Reading a designed interface one mutation at a time: a minibinder on a universal stress protein

Our target today is a universal stress protein from an Anaerolineae bacterium, and the stretch we work with may be one domain of it. Our binder is a minibinder of 64 residues.

Target sequence: MMAKNYRHILVPLDGSKLAELALADACQLAELNQAKITLLHVASPIEEVIGAGTDHPIFIDQQWETERVKTLKYLSGLITKLPRAIEVHPEVEMGAAAETILDYANRHNVDLIVMATHGRTGLQRLIYGSVAEAVLHETHVPILMVRAHSHPVPSVAV
Starting binder: MSDEKTFTIVGEISEEFAKQLILMLRKPGDIIVINSKQARELIERAKLEVNPDVRVINLDEEEQ

The two are predicted to dock like this:
């Protein structure tokens, strides 16, 4: 492509403080590349909670809208704390997390995915699971996974 | 805070991005993990130019 390779960075967030650890590195990369950031939350489908044999499409829509509004408020709150020079957009999608993240990246010309991981166990699941295989064979969107240890010095745990 | 970082890269990257990643890994004990030959070559080059103290781990290294 051009001299600046990354113009759209996707940061998946699940509402946890761990996932938010990726934001600092994503912002630094966005500044270095003059890129925009999309903060993406993937909501789990609700139909399994409603139970078998019932048809409540209005109920499902109401819970989806409630979760969507709550999530957008969460993401907007995070955006207000980020450097104002960076263009940051919130997005909410529904589906299985890994598949939806990859599909979103392909549909919206994302150049880089930056996300936090649960350490080595999360890395192995991602690298050797269906998402990692899709990234290696089916898209050219790289994934940067970030892990930080809360206590890198083992002498004190407070 | 002295938080050690691990960056893991899945997929292929640009040379400029490899340099940016190495610049972001500034603390002793910082690690970058990679899973492609293309990314490995670029990261190793960037390490030598920018920060040789970064530890590089290759996930799918095939050595026999």
């Amino acid at each position: 492509m051009m001299a600046k390779n990354y113009r759209h960075i996707l940061v998946p967030l699940d509402g946890s403080k761990l996932a938010e650890l990726a934001l600092a590195d994503a912002c630094q990369l966005a500044e270095l590349n003059q890129a925009k950031i999309t903060l993406l939350h993937v909501a789990s489908p609700i139909e399994e909670v409603i139970g078998a044999g019932t048809d409540h499409p209005i109920f499902i829509d109401q819970q989806w809208e409630t979760e969507r509004v709550k999530t957008l408020k969460y993401l907007s709150g995070l955006i207000t704390k980020l450097p104002r020079a960076i263009e940051v957009h919130p997005e909410v999608e529904m589906g299985a997390a890994a598949e939806t993240i990859l599909d979103y990246a392909n549909r919206h010309n994302v150049d880089l995915i930056v996300m936090a991981t649960h350490g080595r166990t999360g890395l192995q699941r991602l690298i050797y699971g269906s998402v990692a295989e899709a990234v290696l064979h089916e898209t050219h969107v790289p994934i940067l996974m970030v892990r930080a240890h809360s206590h890198p010095v083992p002498s004190v745990a407070v | 805070m002295s938080d050690e970082k691990t960056f893991t890269i899945v997929g292929e990257i640009s040379e400029e991005f490899a340099k940016q990643l190495i610049l972001m890994l500034r603390k002793p004990g910082d690690i970058i993990v990679i899973n492609s030959k293309q990314a490995r070559e670029l990261i190793e080059r960037a390490k030598l130019e920018v920060n040789p103290d970064v530890r590089v781990i290759n996930l799918d290294e095939e050595e026999q």

Let's look at how the starting design sits. Its first strand runs beside a target strand, with backbone hydrogen bonds pairing the binder's T6, T8 and V10 with the target's R147, M145 and I143. On that strand, K5 forms a salt bridge with the target's D25, and F7 rests against D25, L144 and V146. The first helix brings F17, Q20, L21 and M24 to the target, mostly against oily residues such as L29, L32 and L144. From the third helix, L59 reaches I127. Keep in mind that every structure and every verdict here comes out of a computer prediction; nobody has measured any of it. Each variant is compared with the best design so far, which I'll call the parent.

We begin on the third helix with E63L. In the parent, E63 has no lasting contact with the target. If the binder takes on E63L, its predicted engagement with the target will likely be preserved, and the parent stays. L63 finds no steady partner either, so a swap from charged to oily has little to act on here.

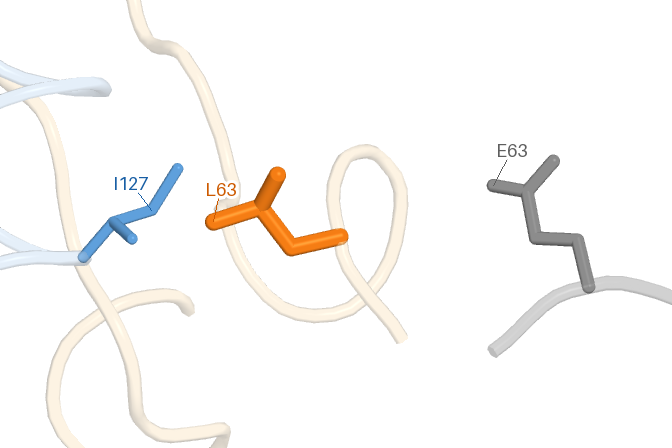
Close-up of E63L, with the old binder laid onto the new pose: the old side chain is gray, the new one orange, and the target's I127 blue. Here and below, any dashes link polar atoms that lie close in one sampled model; the description keeps to bonds found in a majority of the models.

Same helix, next variant: D60E. D60 also lacks a steady target contact. What D60E does to predicted binding is leave it as is, so the parent stays. E60 makes no lasting contact, and the charge is unchanged, which probably explains the quiet result. Nearby L59 does lose its contact with I127, at no visible cost.

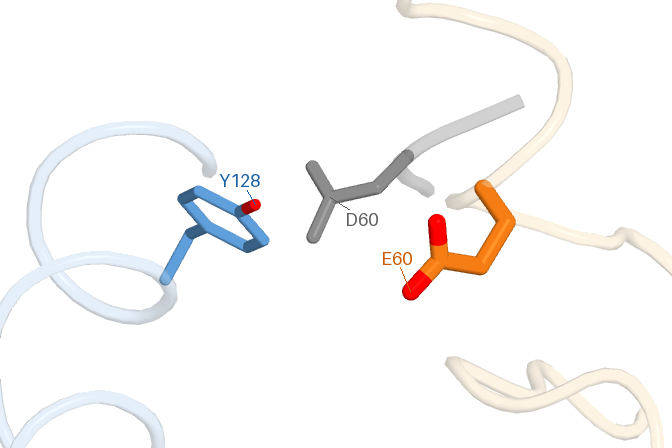
Close-up of D60E, with the target's Y128.

Now to the strand, with T8I. T8 pairs its backbone with the target's M145 and also rests against that residue. Computed scoring of T8I against the target places it level with the parent, which we keep. I8 holds both contacts. The backbone pairing doesn't depend on the side chain's polarity, so that is likely why the exchange is tolerated.

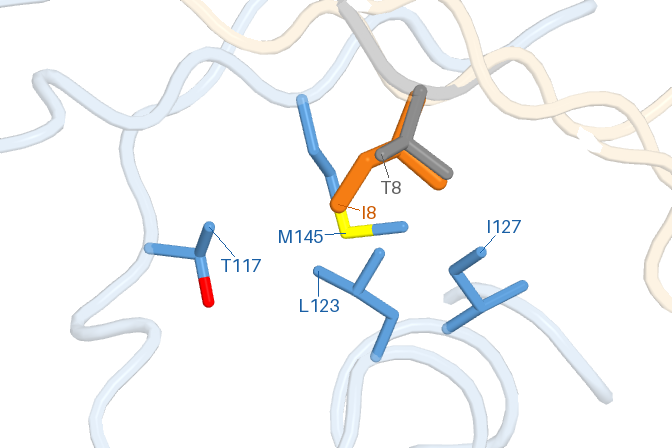
Close-up of T8I, with the target's T117, L123, I127 and M145.

The next variant joins D3Y + T8P. D3, in the loop before the strand, only brushes H149 and S150, while T8 has the M145 contacts we just saw. If the binder takes on this pair, its engagement with the target will likely be badly impaired, by prediction, and the parent stays. The model no longer gives a placement we can trust, so there are no new contacts to read. Proline often disrupts strands, which makes T8P a plausible culprit, but D3Y came along too.

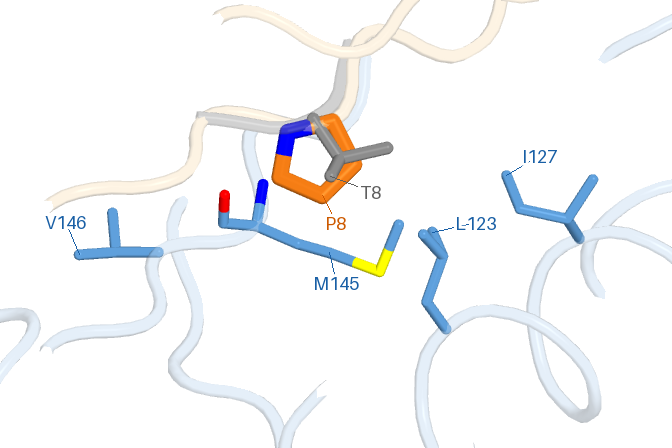
Close-up of T8P, with the variant laid onto the earlier design's pose, and the target's L123, I127, M145 and V146.

Staying on the strand, we take F7L + I9V. F7 touches D25, L144 and V146; I9 rests against L144. What this pair does to predicted binding is weaken it, plainly, and the parent stays. L7 keeps L144 and V146 but loses D25, V9 only grazes I143 and L144, and L59 loses I127. Both new side chains are smaller, so they probably fill the site less well.

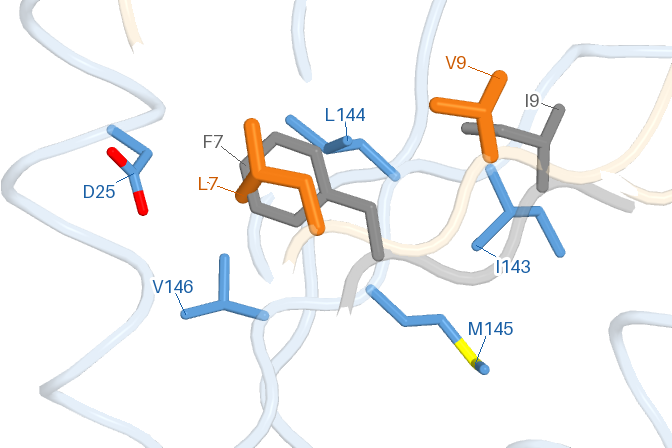
Close-up of F7L and I9V, with the target's D25, I143, L144, M145 and V146.

On the first helix, we try F17W + L21M. F17 sits among the target's Y6, L29 and L112, and L21 rests against L144. Computed scoring places this variant far below the parent, which carries on. W17 keeps its partners and adds the target's I9, and M21 keeps L144. Elsewhere, the binder's T8, I9 and L59 lose contacts, while V10 gains A132. Perhaps the bulkier tryptophan unsettles the fit, though the two mutations can't be separated.

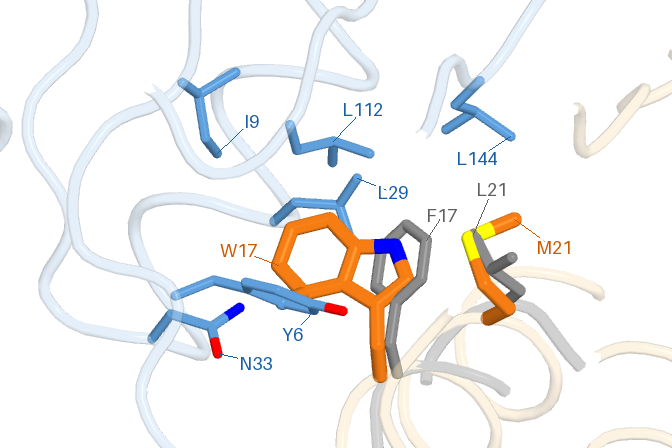
Close-up of F17W and L21M, with the target's Y6, I9, L29, N33, L112 and L144.

Next comes E4P + E62Y. E4, in the loop, shares a backbone hydrogen bond with H149; E62, on the third helix, has no lasting contact. If the binder takes on both, its predicted engagement with the target will likely be enhanced, and this variant becomes the new parent. P4 keeps the H149 bond. Y62 now rests against L123 and hydrogen-bonds to R147. An aromatic ring with a polar end suits that mixed company, so Y62 may be the larger help, but no variant isolates it.

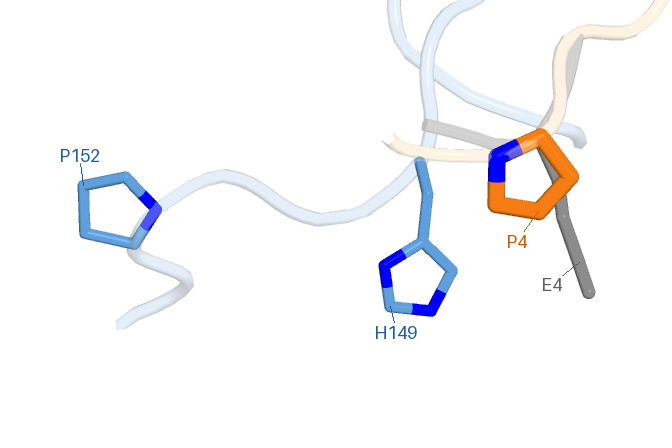
Close-up of E4P, with the target's H149 and P152.

Back to F7, this time with F7N alone. F7 still touches D25, L144 and V146. What F7N does to predicted binding is weaken it, and by a lot, so the parent stays. N7 keeps only L144, and D3 loses its contact with H149. A small polar side chain is likely a poor trade for a large oily one beside L144 and V146.

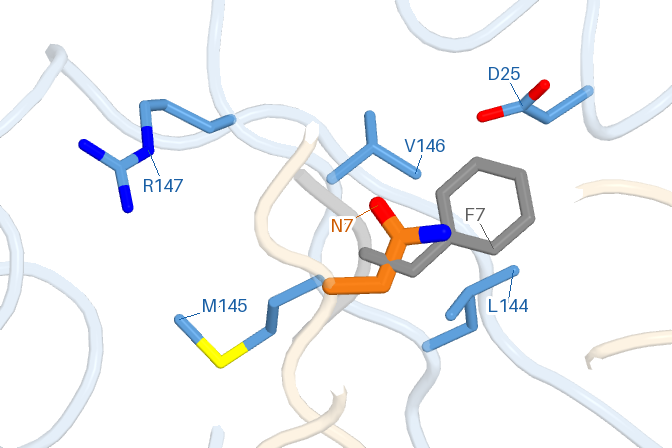
Close-up of F7N, with the target's D25, L144, M145, V146 and R147.

Now a pair in the loops: D3P + S14T. D3 rests against H149 in this parent, and S14's backbone hydrogen-bonds to Y6. Computed scoring places the pair above the parent, so it becomes the new parent. P3 keeps H149, while T14 only skims K4 and Y6. Further off, T6 gains a hydrogen bond to H149, Y62 gains one from its backbone to R120, and V10 reaches I127; T8 loses M145 and I9 loses L144. Proline's rigidity may steady the first loop, but we can't divide the credit.

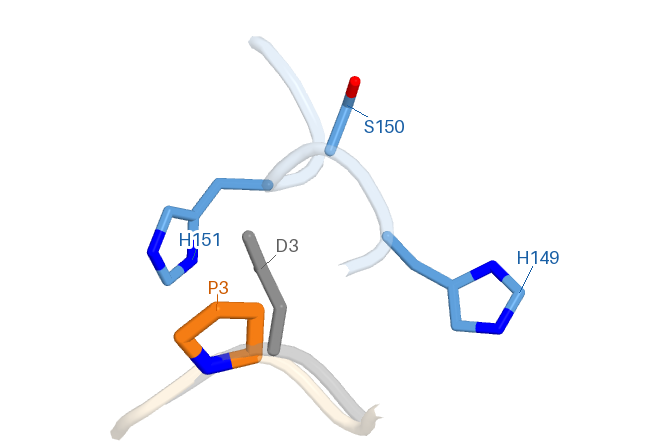
Close-up of D3P, with the target's H149, S150 and H151.

The next variant is L21F + E63K. L21 rests against L144, and E63 now lies against the target's R120. If the binder takes on this pair, its predicted engagement with the target will likely be impaired, and the parent stays. F21 keeps L144, but K63 has no steady contact, and Y62 loses its hold on R120. Placing a positive charge near the positive R120 is a likely problem, though L21F may share the blame.

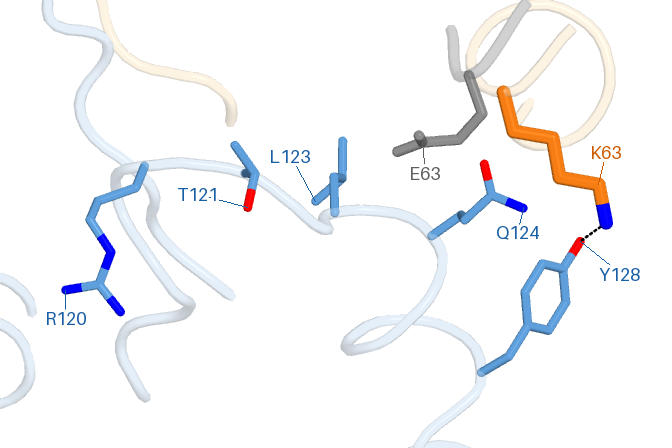
Close-up of E63K, with the target's R120, T121, L123, Q124 and Y128.

Here is F7W + I13V. F7 has its usual three partners, and I13, in the loop after the strand, lightly touches Y6 and P142. What this pair does to predicted binding is weaken it severely; the parent stays. Yet W7 keeps D25, L144 and V146 and even hydrogen-bonds to D25, and V13 touches what I13 did. P4 and T6 lose their hydrogen bonds to H149. The extra bulk of tryptophan might strain the fit, but the contacts alone don't account for so large a drop.

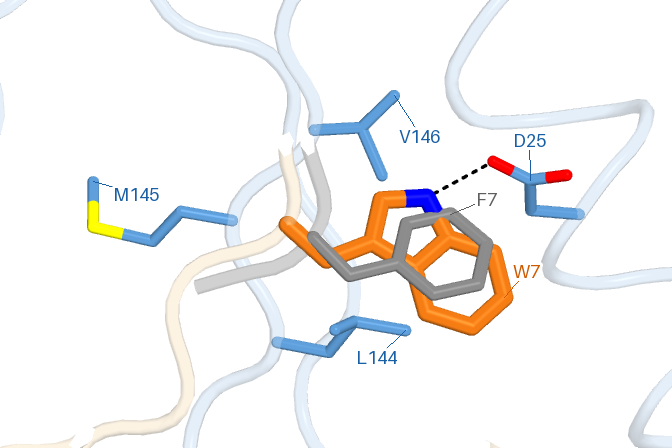
Close-up of F7W, with the target's D25, L144, M145 and V146.

On the helix, we test Q20R. Q20 rests against L32 and hydrogen-bonds to N33. Computed scoring of Q20R places it below the parent, which we keep. R20 holds on to L32 and the N33 hydrogen bond, and touches N33 more broadly. The strand's contacts shuffle, some won and some lost. Nothing here clearly explains the result; the added charge and length may simply not pay.

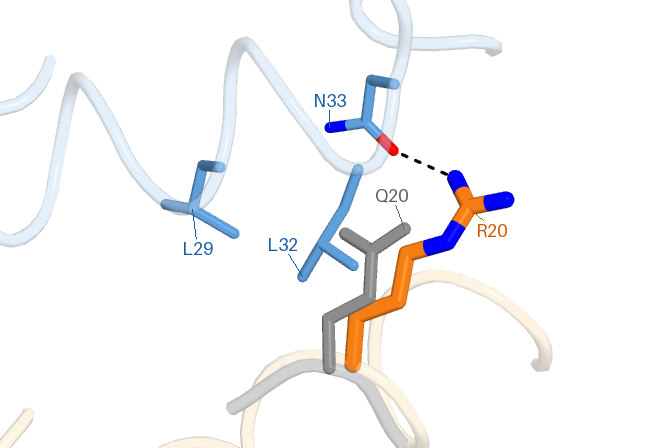
Close-up of Q20R, with the target's L29, L32 and N33.

In the loop, E12D. E12 only grazes Y6 and P142. If the binder takes on E12D, its predicted engagement with the target will likely be preserved, and the parent stays. D12 grazes the same two residues, and T14's backbone picks up a hydrogen bond to Y6. The charge is the same and the side chain slightly shorter, so little probably changes.

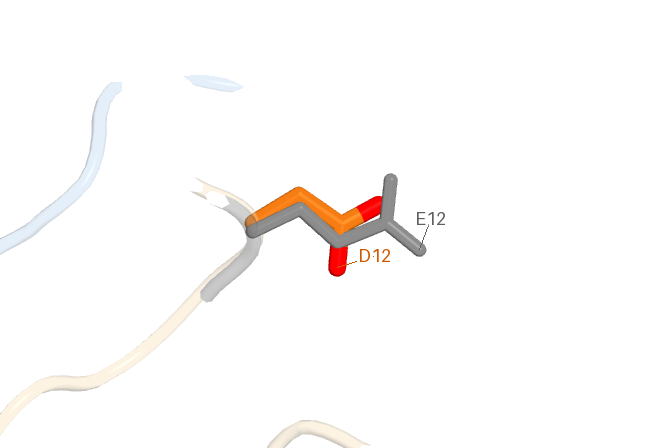
Close-up of E12D, where no target residue is close enough to be drawn.

Next, E12V + F17L. E12 we've just met; F17 lies against Y6, L29 and L112. What this pair does to predicted binding is leave it as is, so the parent stays. V12 grazes Y6, P142 and now T139, while L17 keeps only Y6. T8, I9 and T14 gain contacts, and Y62 loses its backbone bond to R120. Leucine is still oily, which may be enough, although E12V could be masking a cost.

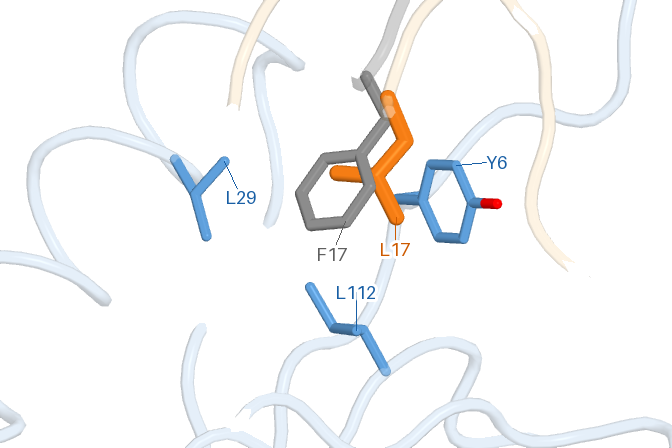
Close-up of F17L, with the target's Y6, L29 and L112.

Position 7 again, with F7H + I13V. F7 touches D25, L144 and V146, and I13 lightly meets Y6 and P142. Computed scoring places this variant far below the parent, which stays. H7 hydrogen-bonds to D25 and keeps L144 but loses V146; V13 loses P142. Histidine is more polar than phenylalanine, so it likely suits the oily side of this site less well, even with D25 nearby.

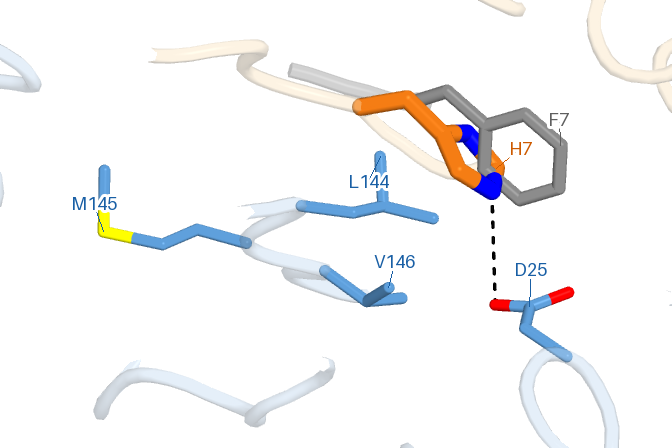
Close-up of F7H, with the target's D25, L144, M145 and V146.

Now Q20T + Y62P. Q20 has L32 and N33; Y62 rests against R120, bonds to it through its backbone, and hydrogen-bonds to R147. If the binder takes on both, its predicted engagement with the target will likely be sharply impaired, and the parent stays. T20 keeps L32 but not the N33 bond, P62 touches nothing steadily, and the whole binder settles differently. Proline tends to disturb helices and lacks tyrosine's ring, so Y62P is a likely contributor, but not a proven one.

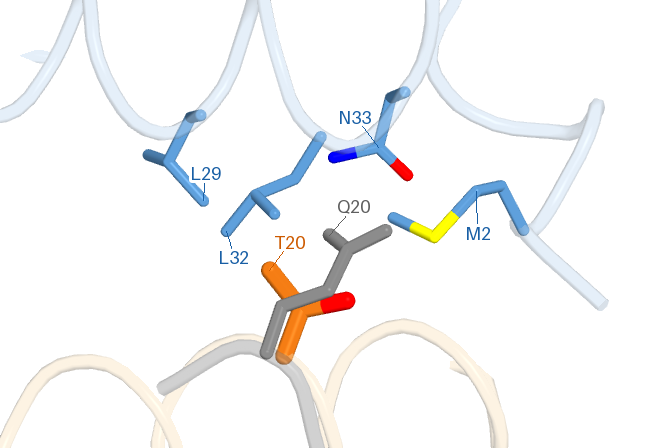
Close-up of Q20T, with the target's M2, L29, L32 and N33.

We return to E63L, on a parent that now differs at several positions. E63 here rests against R120. What E63L does to predicted binding is strengthen it, and the variant becomes the new parent. L63 meets L123, Q124 and I127, its backbone hydrogen-bonds to Q124, and Y62 regains L123. P4 and T6 lose their bonds to H149. An oily side chain suits L123 and I127; the first time, it never reached them. The neighboring Y62 may help, but that is a guess.

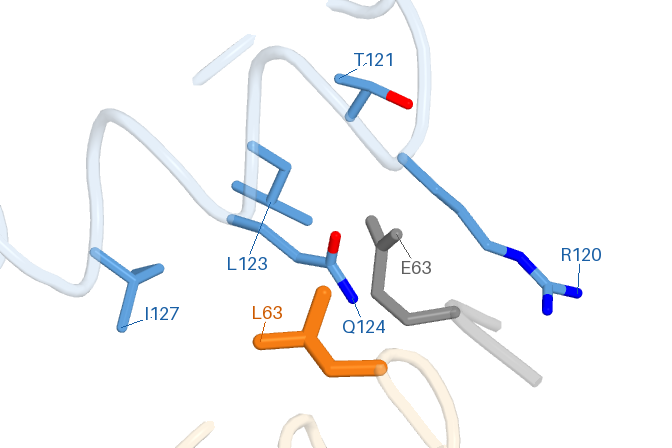
Close-up of E63L, with the target's R120, T121, L123, Q124 and I127.

Next, E16A + L63G. E16, on the first helix, only skims A3 and N5; L63 has the contacts just described. Computed scoring places this variant below the parent, which stays. Neither A16 nor G63 makes a lasting contact. Glycine has no side chain to offer L123 and I127, so L63G probably matters more, though E16A isn't ruled out.

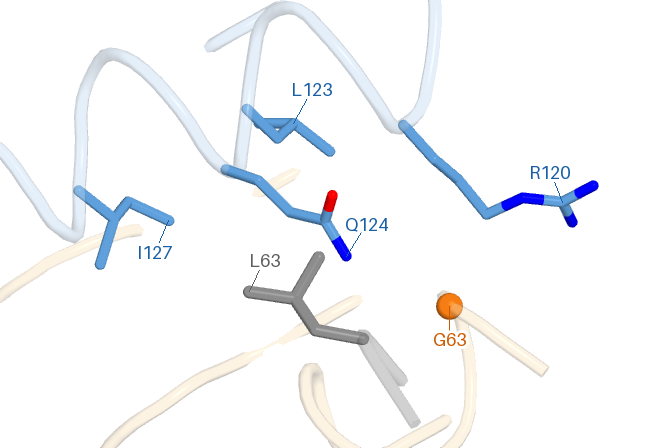
Close-up of L63G, with the target's R120, L123, Q124 and I127.

And F7I + I9E. F7 still covers D25, L144 and V146, and I9 rests against L144. If the binder takes on this pair, its predicted engagement with the target will likely be greatly impaired, so the parent stays. I7 keeps only L144, and E9 keeps L144 too, but T8, V10 and M24 each lose a contact, while T14 gains K4. A smaller side chain at 7 and a charge beside oily L144 both look unfavorable; we can't say which weighs more.

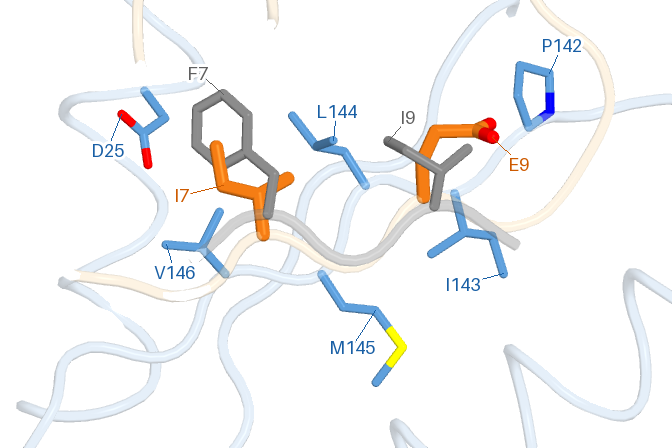
Close-up of F7I and I9E, with the target's D25, P142, I143, L144, M145 and V146.

That was the last variant, so the overall best is the parent we're holding: the starting design plus D3P, E4P, S14T, E62Y and E63L. It is predicted to bind far better than the start, and its modelled interface is a confident one.

Final binder: MSPPKTFTIVGEITEEFAKQLILMLRKPGDIIVINSKQARELIERAKLEVNPDVRVINLDEYLQ

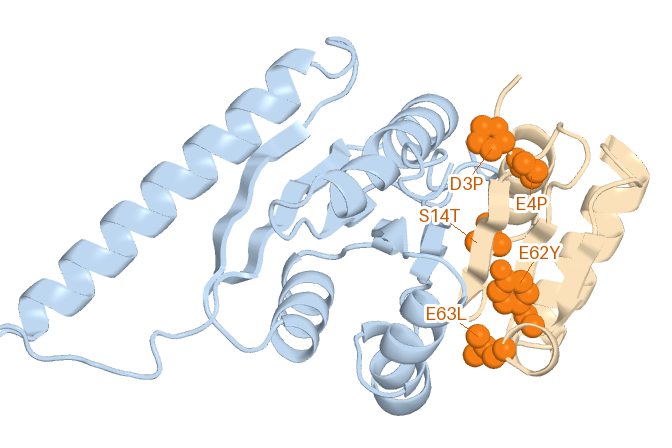
The whole final complex, with the target pale blue, the binder pale orange, and the side chains that differ from the start shown as orange spheres.

So what does this target want from a binder? The predictions favor a strand laid along the target's I143 to R147, with K5 paired to D25 throughout. Position 7 is the most demanding: phenylalanine is favored over every replacement tried, though only asparagine was tested alone. At 9, an oily side chain looks sensible, but its variants always came with a change at 7. Position 8 accepts threonine or isoleucine; proline there is best avoided, with the caution that it arrived alongside D3Y.

On the first helix, the predictions favor oily side chains at 17 and 21 and glutamine at 20. Leucine at 17 appears tolerable, tryptophan is doubtful, and arginine at 20 is predicted to cost binding by itself. On the third helix, they favor tyrosine at 62, near L123 and the positive R120 and R147, and leucine at 63, against L123 and I127. Avoid lysine or glycine at 63, and proline at 62, bearing in mind that each was tried with a partner. Prolines at 3 and 4 fit the opening loop, again as parts of pairs. Position 12 matters little.

The broader lesson is about context. E63L did nothing on one parent and helped on another, so a neutral result belongs to the design it was tried on. And as F7W shows, keeping the contacts doesn't guarantee keeping the predicted binding.